# Reshaping a nanobody against Bgt-51569

The nanobody covered a helical face of Bgt-51569, from the powdery mildew fungus Blumeria graminis, along with neighboring strands and loops. This surface offered an aromatic patch flanked by aspartates and arginines.

Target sequence: MRFLVTASTAALGYLFLLVPSVLGGITYWCGPGEEFSSDLADFYARQAGSGQVLNGDPKSPDYEVYRAHRFYGTNNSREPRIYLVQVVSVEPRIRMWRSEKRGWRACTML

Starting nanobody: QVQLVETGGGLVQAGGSLRLSCAASGNISSFSGIGWYRQAPGKQRELVAAIFSSGSTHYADSVQGRFTISRDNAKNAVYLQMNSLTPEDTAVYFCNAAPRTLSADPSDLSYWGQGTQVTVSS

Predicted structure:
Amino acid sequence: MRFLVTASTAALGYLFLLVPSVLGGITYWCGPGEEFSSDLADFYARQAGSGQVLNGDPKSPDYEVYRAHRFYGTNNSREPRIYLVQVVSVEPRIRMWRSEKRGWRACTML
Amino acid sequence: QVQLVETGGGLVQAGGSLRLSCAASGNISSFSGIGWYRQAPGKQRELVAAIFSSGSTHYADSVQGRFTISRDNAKNAVYLQMNSLTPEDTAVYFCNAAPRTLSADPSDLSYWGQGTQVTVSS
């Protein structure tokens, strides 16, 4: 479900191959209009705590999640988008996820 | 260890302005960023604005264009200028300082002020 939600996900996969980080800044892309700078992601990662890691959080067999922090999208929504920053055991140490109806979608580092 | 003290909160009418101050006892250049969070009753604490060591800033969508964060290194302080206030801005505002290192135990590295109440009437 994470990559194959729609037919347009194949186009996003192609874009990952074509857009290396040219400008020296890293951006966490969570979808159109949902872009977060490395400065902001880093700031949130320093708020992350081990007690904020929840059983339903996304995980990977490739690493352990040490700490987590949640932040929210717009205040105008009854069901605002939830973003999750994780500090993990392997580089890159900061991972970001976006909430969906059921589960989480990984944000892409560009 | 750094202590953060917020001042400048209070009661103000809608459309009014307030300036919050966050004074640090330590050197603010030792942080990767300093931010203002707010928490309204029954809501999650949210980041309102941040200024980073790079000089870049971030604002929540709900305050973009109305709030301005700034830093005065000589006074070792960070300010939040809040204009065009609405009742939805009513909250306790907290200053937070992010350390430069990413340790395994962040609760010992992150610094919070006591909070200052902002109340926007009618």

The binder's CDR2 met target D39 and L40, its framework covered target F43 and Y44, and its CDR3 reached across target R46 toward R67.

Every structure and effect on binding here came from computation, not experiment. Each mutant was built from and compared with the parent, the best design so far. Swaps were always in the binder, and the partners listed for each position belong to the target.

## 1. H58→I + P99→Q + P106→I

H58 in CDR2 rested on L40. In CDR3, P99 lay against R46 and bonded to it through the backbone, while P106 grazed R67. With these swaps, predicted binding appeared greatly diminished, and the parent stayed. No reliable pose emerged to explain why.

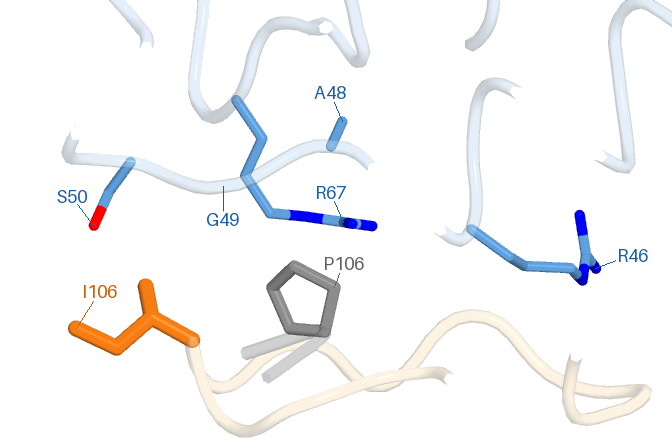
P106→I laid onto the parent's pose near target R46, S50 and R67, with the old side chain gray, the new one orange and target residues blue. Each close-up shows one of several predicted models, with close polar atoms joined by dashes; the discussion ignores those that don't recur across predictions.

## 2. P99→S + P106→D

The same prolines, beside R46 and R67, were replaced. Predicted affinity improved over the parent, and both swaps were kept. S99 preserved the backbone bond to R46, while D106 hydrogen-bonded to the backbone and side chain of S50 and leaned on R67. These bonds, impossible for a proline side chain, may explain the gain.

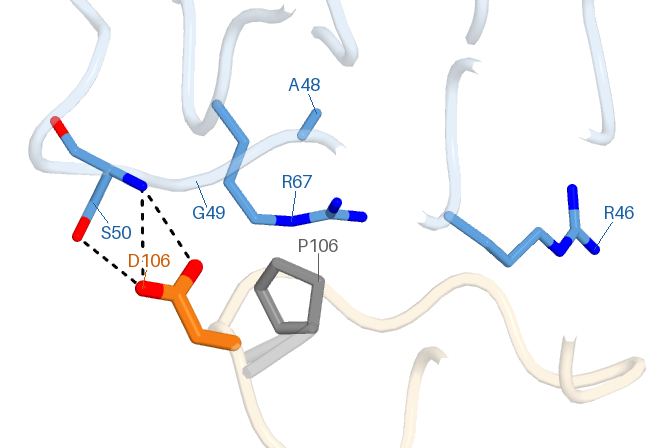
P106→D near target R46, S50 and R67.

## 3. D105→Y + S110→D

In CDR3, the backbone of D105 bonded to R67, and S110 bonded to the backbone of R46. With both swapped, the modelled hold stayed about the same, so neither was kept. Y105 found no steady partner and D110 only brushed R46 and Q47, suggesting that the lost bonds were dispensable here.

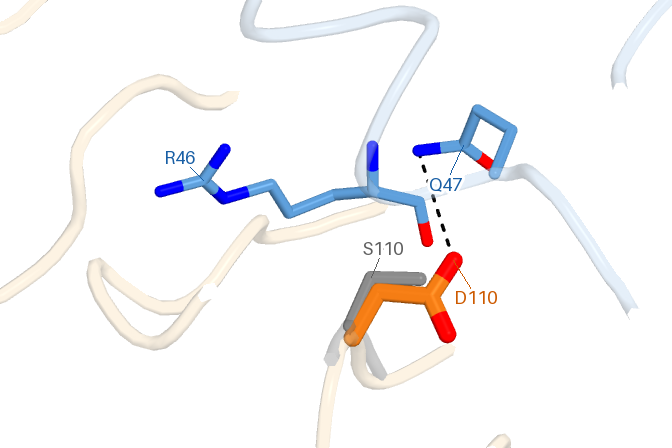
S110→D beside target R46 and Q47.

## 4. A104→D + D105→S

A104 in CDR3 touched Y66, next to the backbone bond from D105 to R67. This mutant was a stronger predicted hit and became the parent. Both contacts survived, D104 added a salt bridge to R93, and binder D106 settled against S50. Shifting the carboxylate by one position probably gave its charge a better partner.

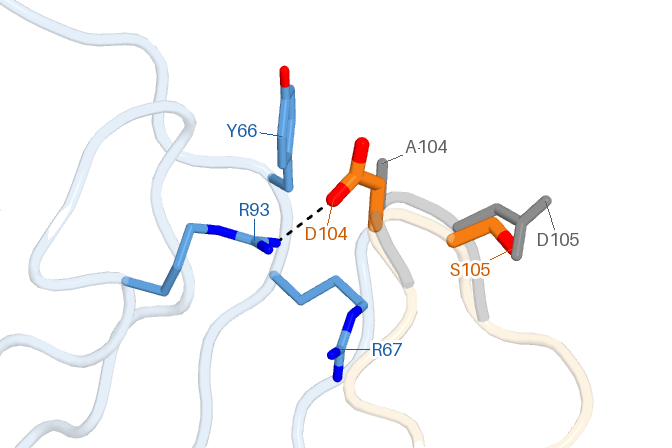
A104→D + D105→S with target Y66, R67 and R93.

## 5. S99→P + D106→S

S99 made a backbone bond to R46, while D106 lay against G49 and S50, hydrogen-bonding to the latter. In the presence of these swaps, computed binding appeared diminished, and they were dropped. P99 kept its bond, but S106 lost G49 and the S50 backbone. A lone hydroxyl perhaps could not replace a branched carboxylate.

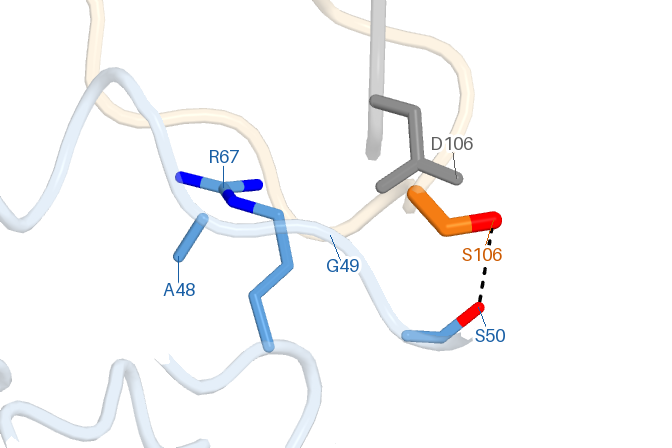
D106→S near target G49, S50 and R67.

## 6. S54→N + S99→T

S54 in CDR2 hydrogen-bonded to D39, as the S99 backbone did to R46. Predicted affinity declined, leaving the parent in place. Both bonds persisted, but binder D104 lost its packing with Y66, and D106 with G49 and S50. The larger side chains may have nudged CDR3.

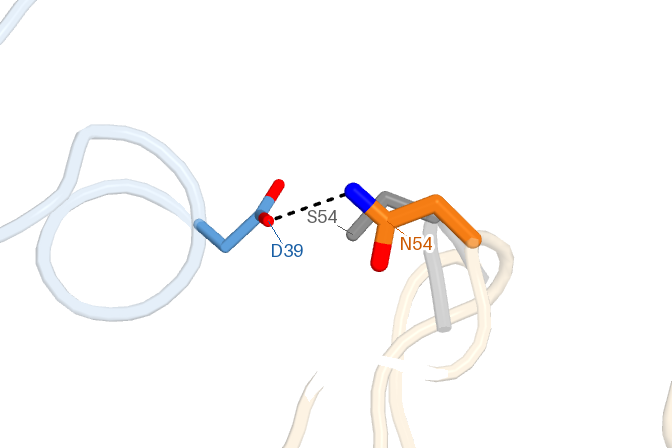
S54→N beside target D39.

## 7. G35→S + N96→Y

G35 in CDR1 skimmed F43, and N96 in CDR3 hydrogen-bonded to Q47. Given these swaps, the binder's hold was predicted to loosen sharply, and the parent stood. Both new residues pressed on F43, but Y96 met Q47 without the bond, and binder L109 left R46 and R67. The tyrosine ring was possibly too bulky.

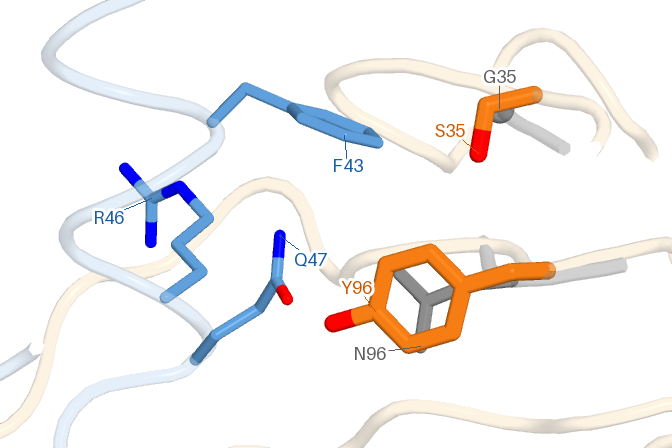
G35→S + N96→Y with target F43, R46 and Q47.

## 8. S54→W + L102→P

S54 bonded to D39, while L102 in CDR3 nestled among A45, R46, V87 and I94. The mutant was a far weaker predicted hit and was discarded. It could not be placed with confidence. Tryptophan might have crowded D39, or proline might have distorted the loop.

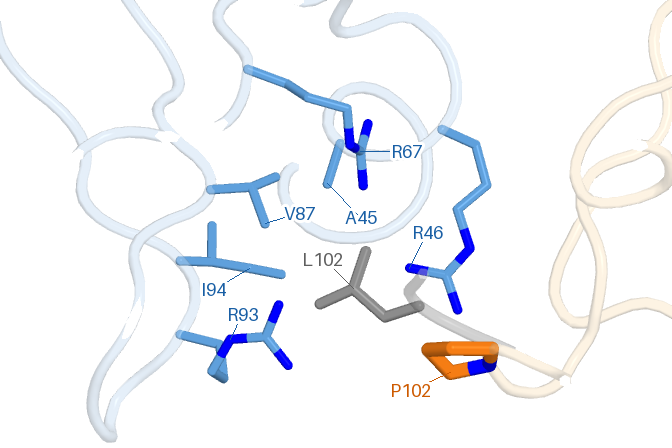
L102→P laid onto the parent's pose among target A45, R46, V87 and I94.

## 9. F52→Y + L102→M

F52 in CDR2 covered D39, L40 and F43, and L102 filled its largely nonpolar pocket. With these swaps, modelled binding appeared much diminished, and neither was kept. Y52 retained its partners, but M102 lost A45 and binder S56 lost its bond to D39. One or both sites probably demanded a precise shape.

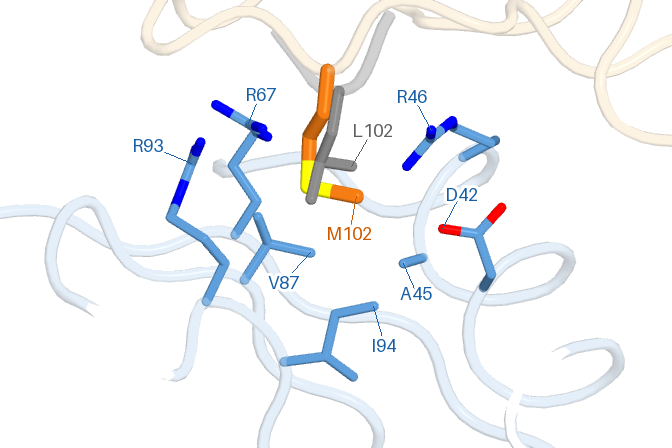
L102→M among target A45, R46, V87 and I94.

## 10. S105→H + D106→T + S110→L

The S105 backbone bonded to R67, D106 held G49 and S50, and S110 by now only grazed R46 and Q47. Predicted affinity fell steeply, so the parent remained. L110 lay against R46 and Q47, but H105 had no stable partner and T106 merely brushed R67. The added packing apparently could not repay the lost hydrogen bonds.

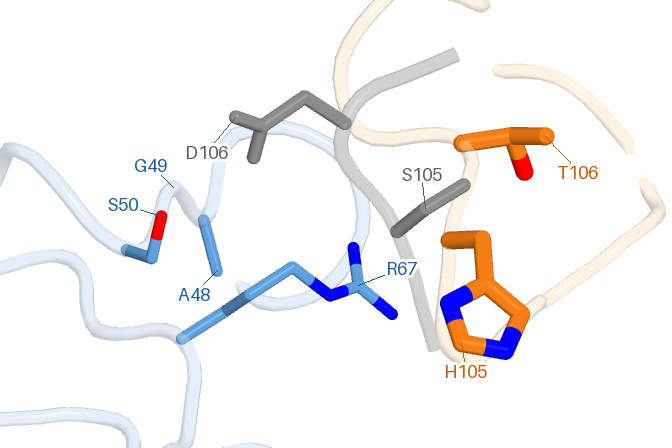
S105→H + D106→T near target G49, S50 and R67.

## 11. A50→G + L109→I

A50 in CDR2 had no lasting target contact, whereas L109 in CDR3 leaned on R46 and R67. With both swapped, the computed hold loosened, and the pair was dropped. Neither new residue touched the target steadily. Isoleucine branches nearer the backbone, which may have kept it from the arginines.

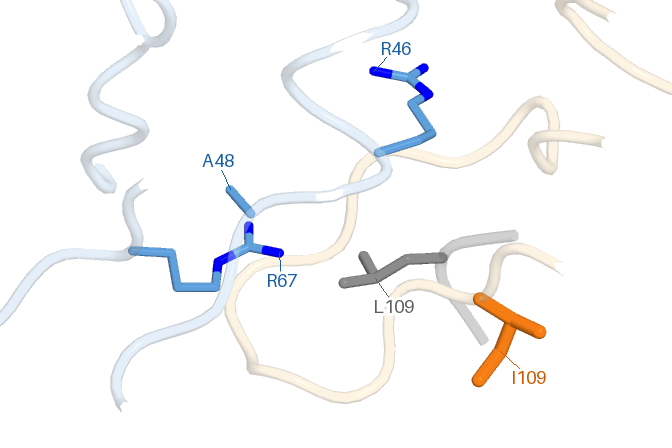
L109→I near target R46, A48 and R67.

## 12. D104→E + S110→A

D104 touched Y66 and paired with R93, while S110 skimmed R46 and Q47. This binder was a weaker predicted hit than the parent, which stayed. A110 remained peripheral, and E104 kept Y66 but lost the salt bridge. The charge was unchanged, so side-chain length probably mattered.

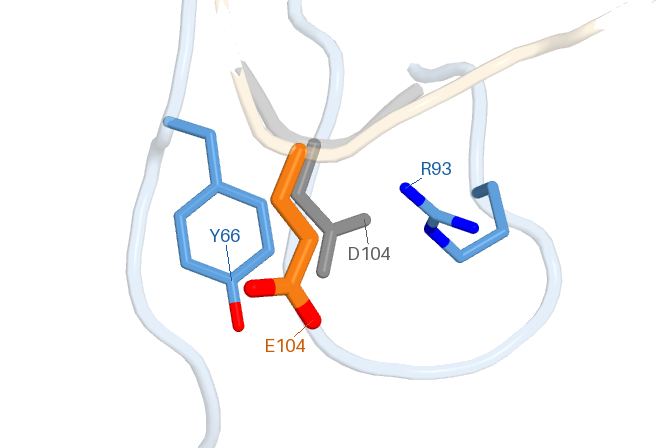
D104→E with target Y66 and R93.

## 13. D104→A + D106→A + L109→Y

The two aspartates engaged R93 and S50, and L109 spanned R46 and R67. With all three swapped, predicted binding appeared diminished, and none was carried forward. A104 lost the salt bridge, A106 traded S50 for a backbone bond to R67, and Y109 reached only R46. Losing the polar anchors was a likely cause.

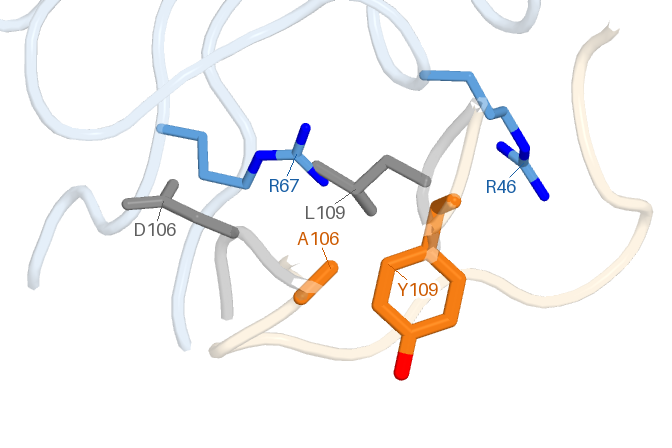
D106→A + L109→Y near target R46 and R67, with the parent laid onto the new pose.

## 14. S99→D + L109→D

S99 bonded to R46 through its backbone, and L109 rested on R46 and R67. Predicted affinity showed no real departure from the parent, which was retained. D99 kept the bond, while D109 gained a backbone bond to R46 and a salt bridge to R67. Binder D106, however, lost its S50 bonds, so gains and losses may have cancelled.

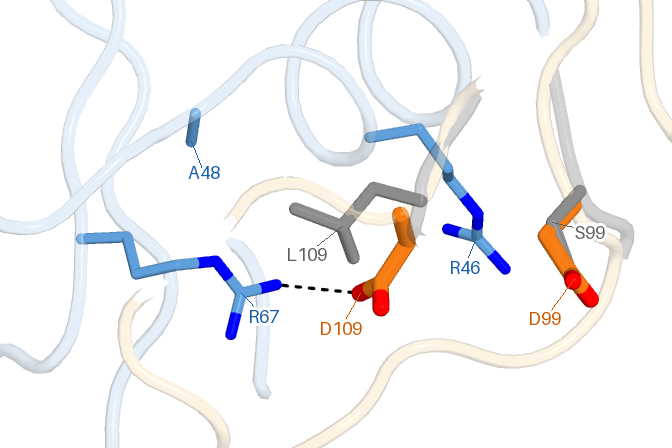
S99→D + L109→D near target R46, A48 and R67.

## 15. A98→Q + S99→D + L102→T

A98 in CDR3 sat against F43 and R46, S99 bonded to R46, and L102 occupied its pocket. Given these swaps, the hold was predicted to loosen greatly, and the parent stood. No dependable pose was found. Since D99 was tolerated in mutant 14, crowding at 98 or an underfilled pocket at 102 seemed likelier causes.

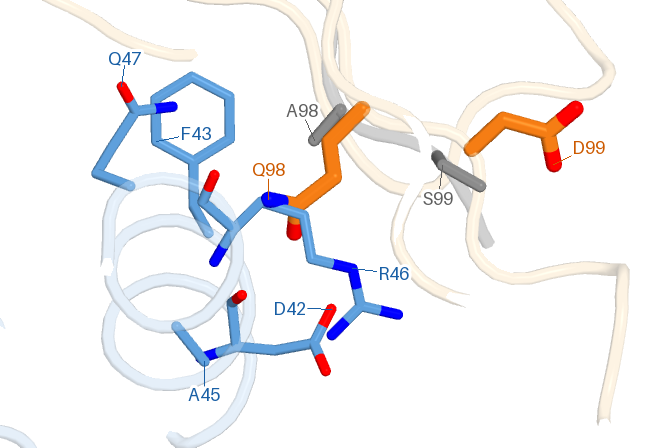
A98→Q + S99→D laid onto the parent's pose near target F43, R46 and Q47.

## 16. S32→M + G35→A + L109→Q

In CDR1, S32 grazed D42 and R46, and G35 grazed F43. L109 lay on R46 and R67. The mutant was a stronger predicted hit and became the parent. M32 spread over D42, F43 and R46, A35 met F43, and Q109 kept both arginines while hydrogen-bonding to R67. Fuller packing and the added bond plausibly helped, though no swap was tested alone.

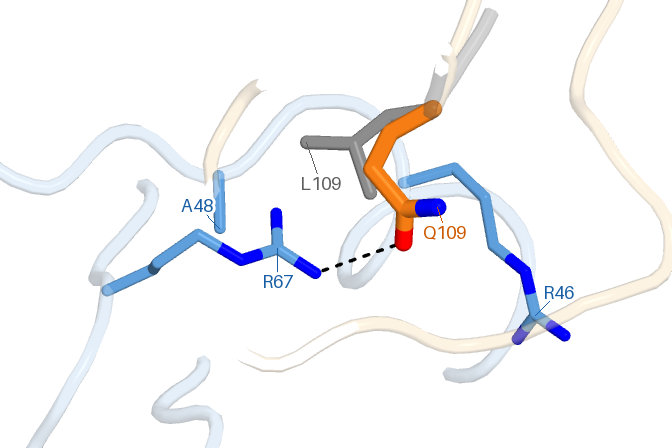
L109→Q near target R46, A48 and R67.

## What this target wants

Mutant 16 was the best design, with a confidently modelled interface and far better predicted binding than the start. It carried S32→M + G35→A + P99→S + A104→D + D105→S + P106→D + L109→Q.

Final nanobody: QVQLVETGGGLVQAGGSLRLSCAASGNISSFMGIAWYRQAPGKQRELVAAIFSSGSTHYADSVQGRFTISRDNAKNAVYLQMNSLTPEDTAVYFCNAASRTLSDSDSDQSYWGQGTQVTVSS

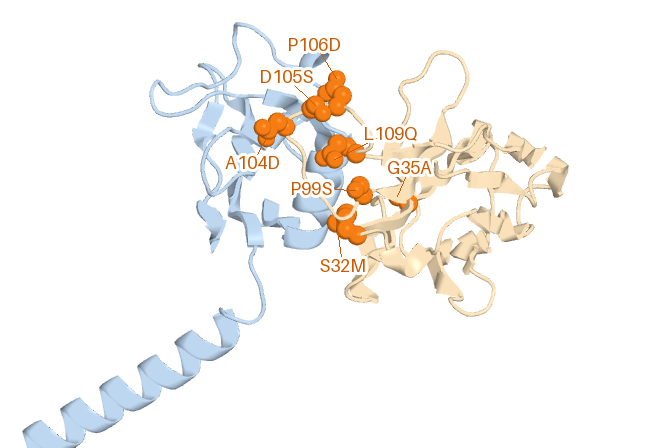
The final complex, with the target pale blue, the binder pale orange and side chains that differ from the start as orange spheres.

The predictions favor close packing around target F43, supplied by binder M32, A35, Y37, F52 and A98, and a leucine at 102 for the pocket beside target V87 and I94. Around this core they favor compact polar side chains: binder S54 and S56 for target D39, N96 for target Q47, and aspartates at 104 and 106 for target R93 and S50. Target R46 and R67 take backbone bonds from CDR3 and suit a residue at 109 that reaches both, such as glutamine.

The predictions discourage extra bulk at binder 54, 96 and 98, replacing L102, and giving up either aspartate, even for glutamate at 104. Because swaps always came in groups, each single-position preference remains an inference.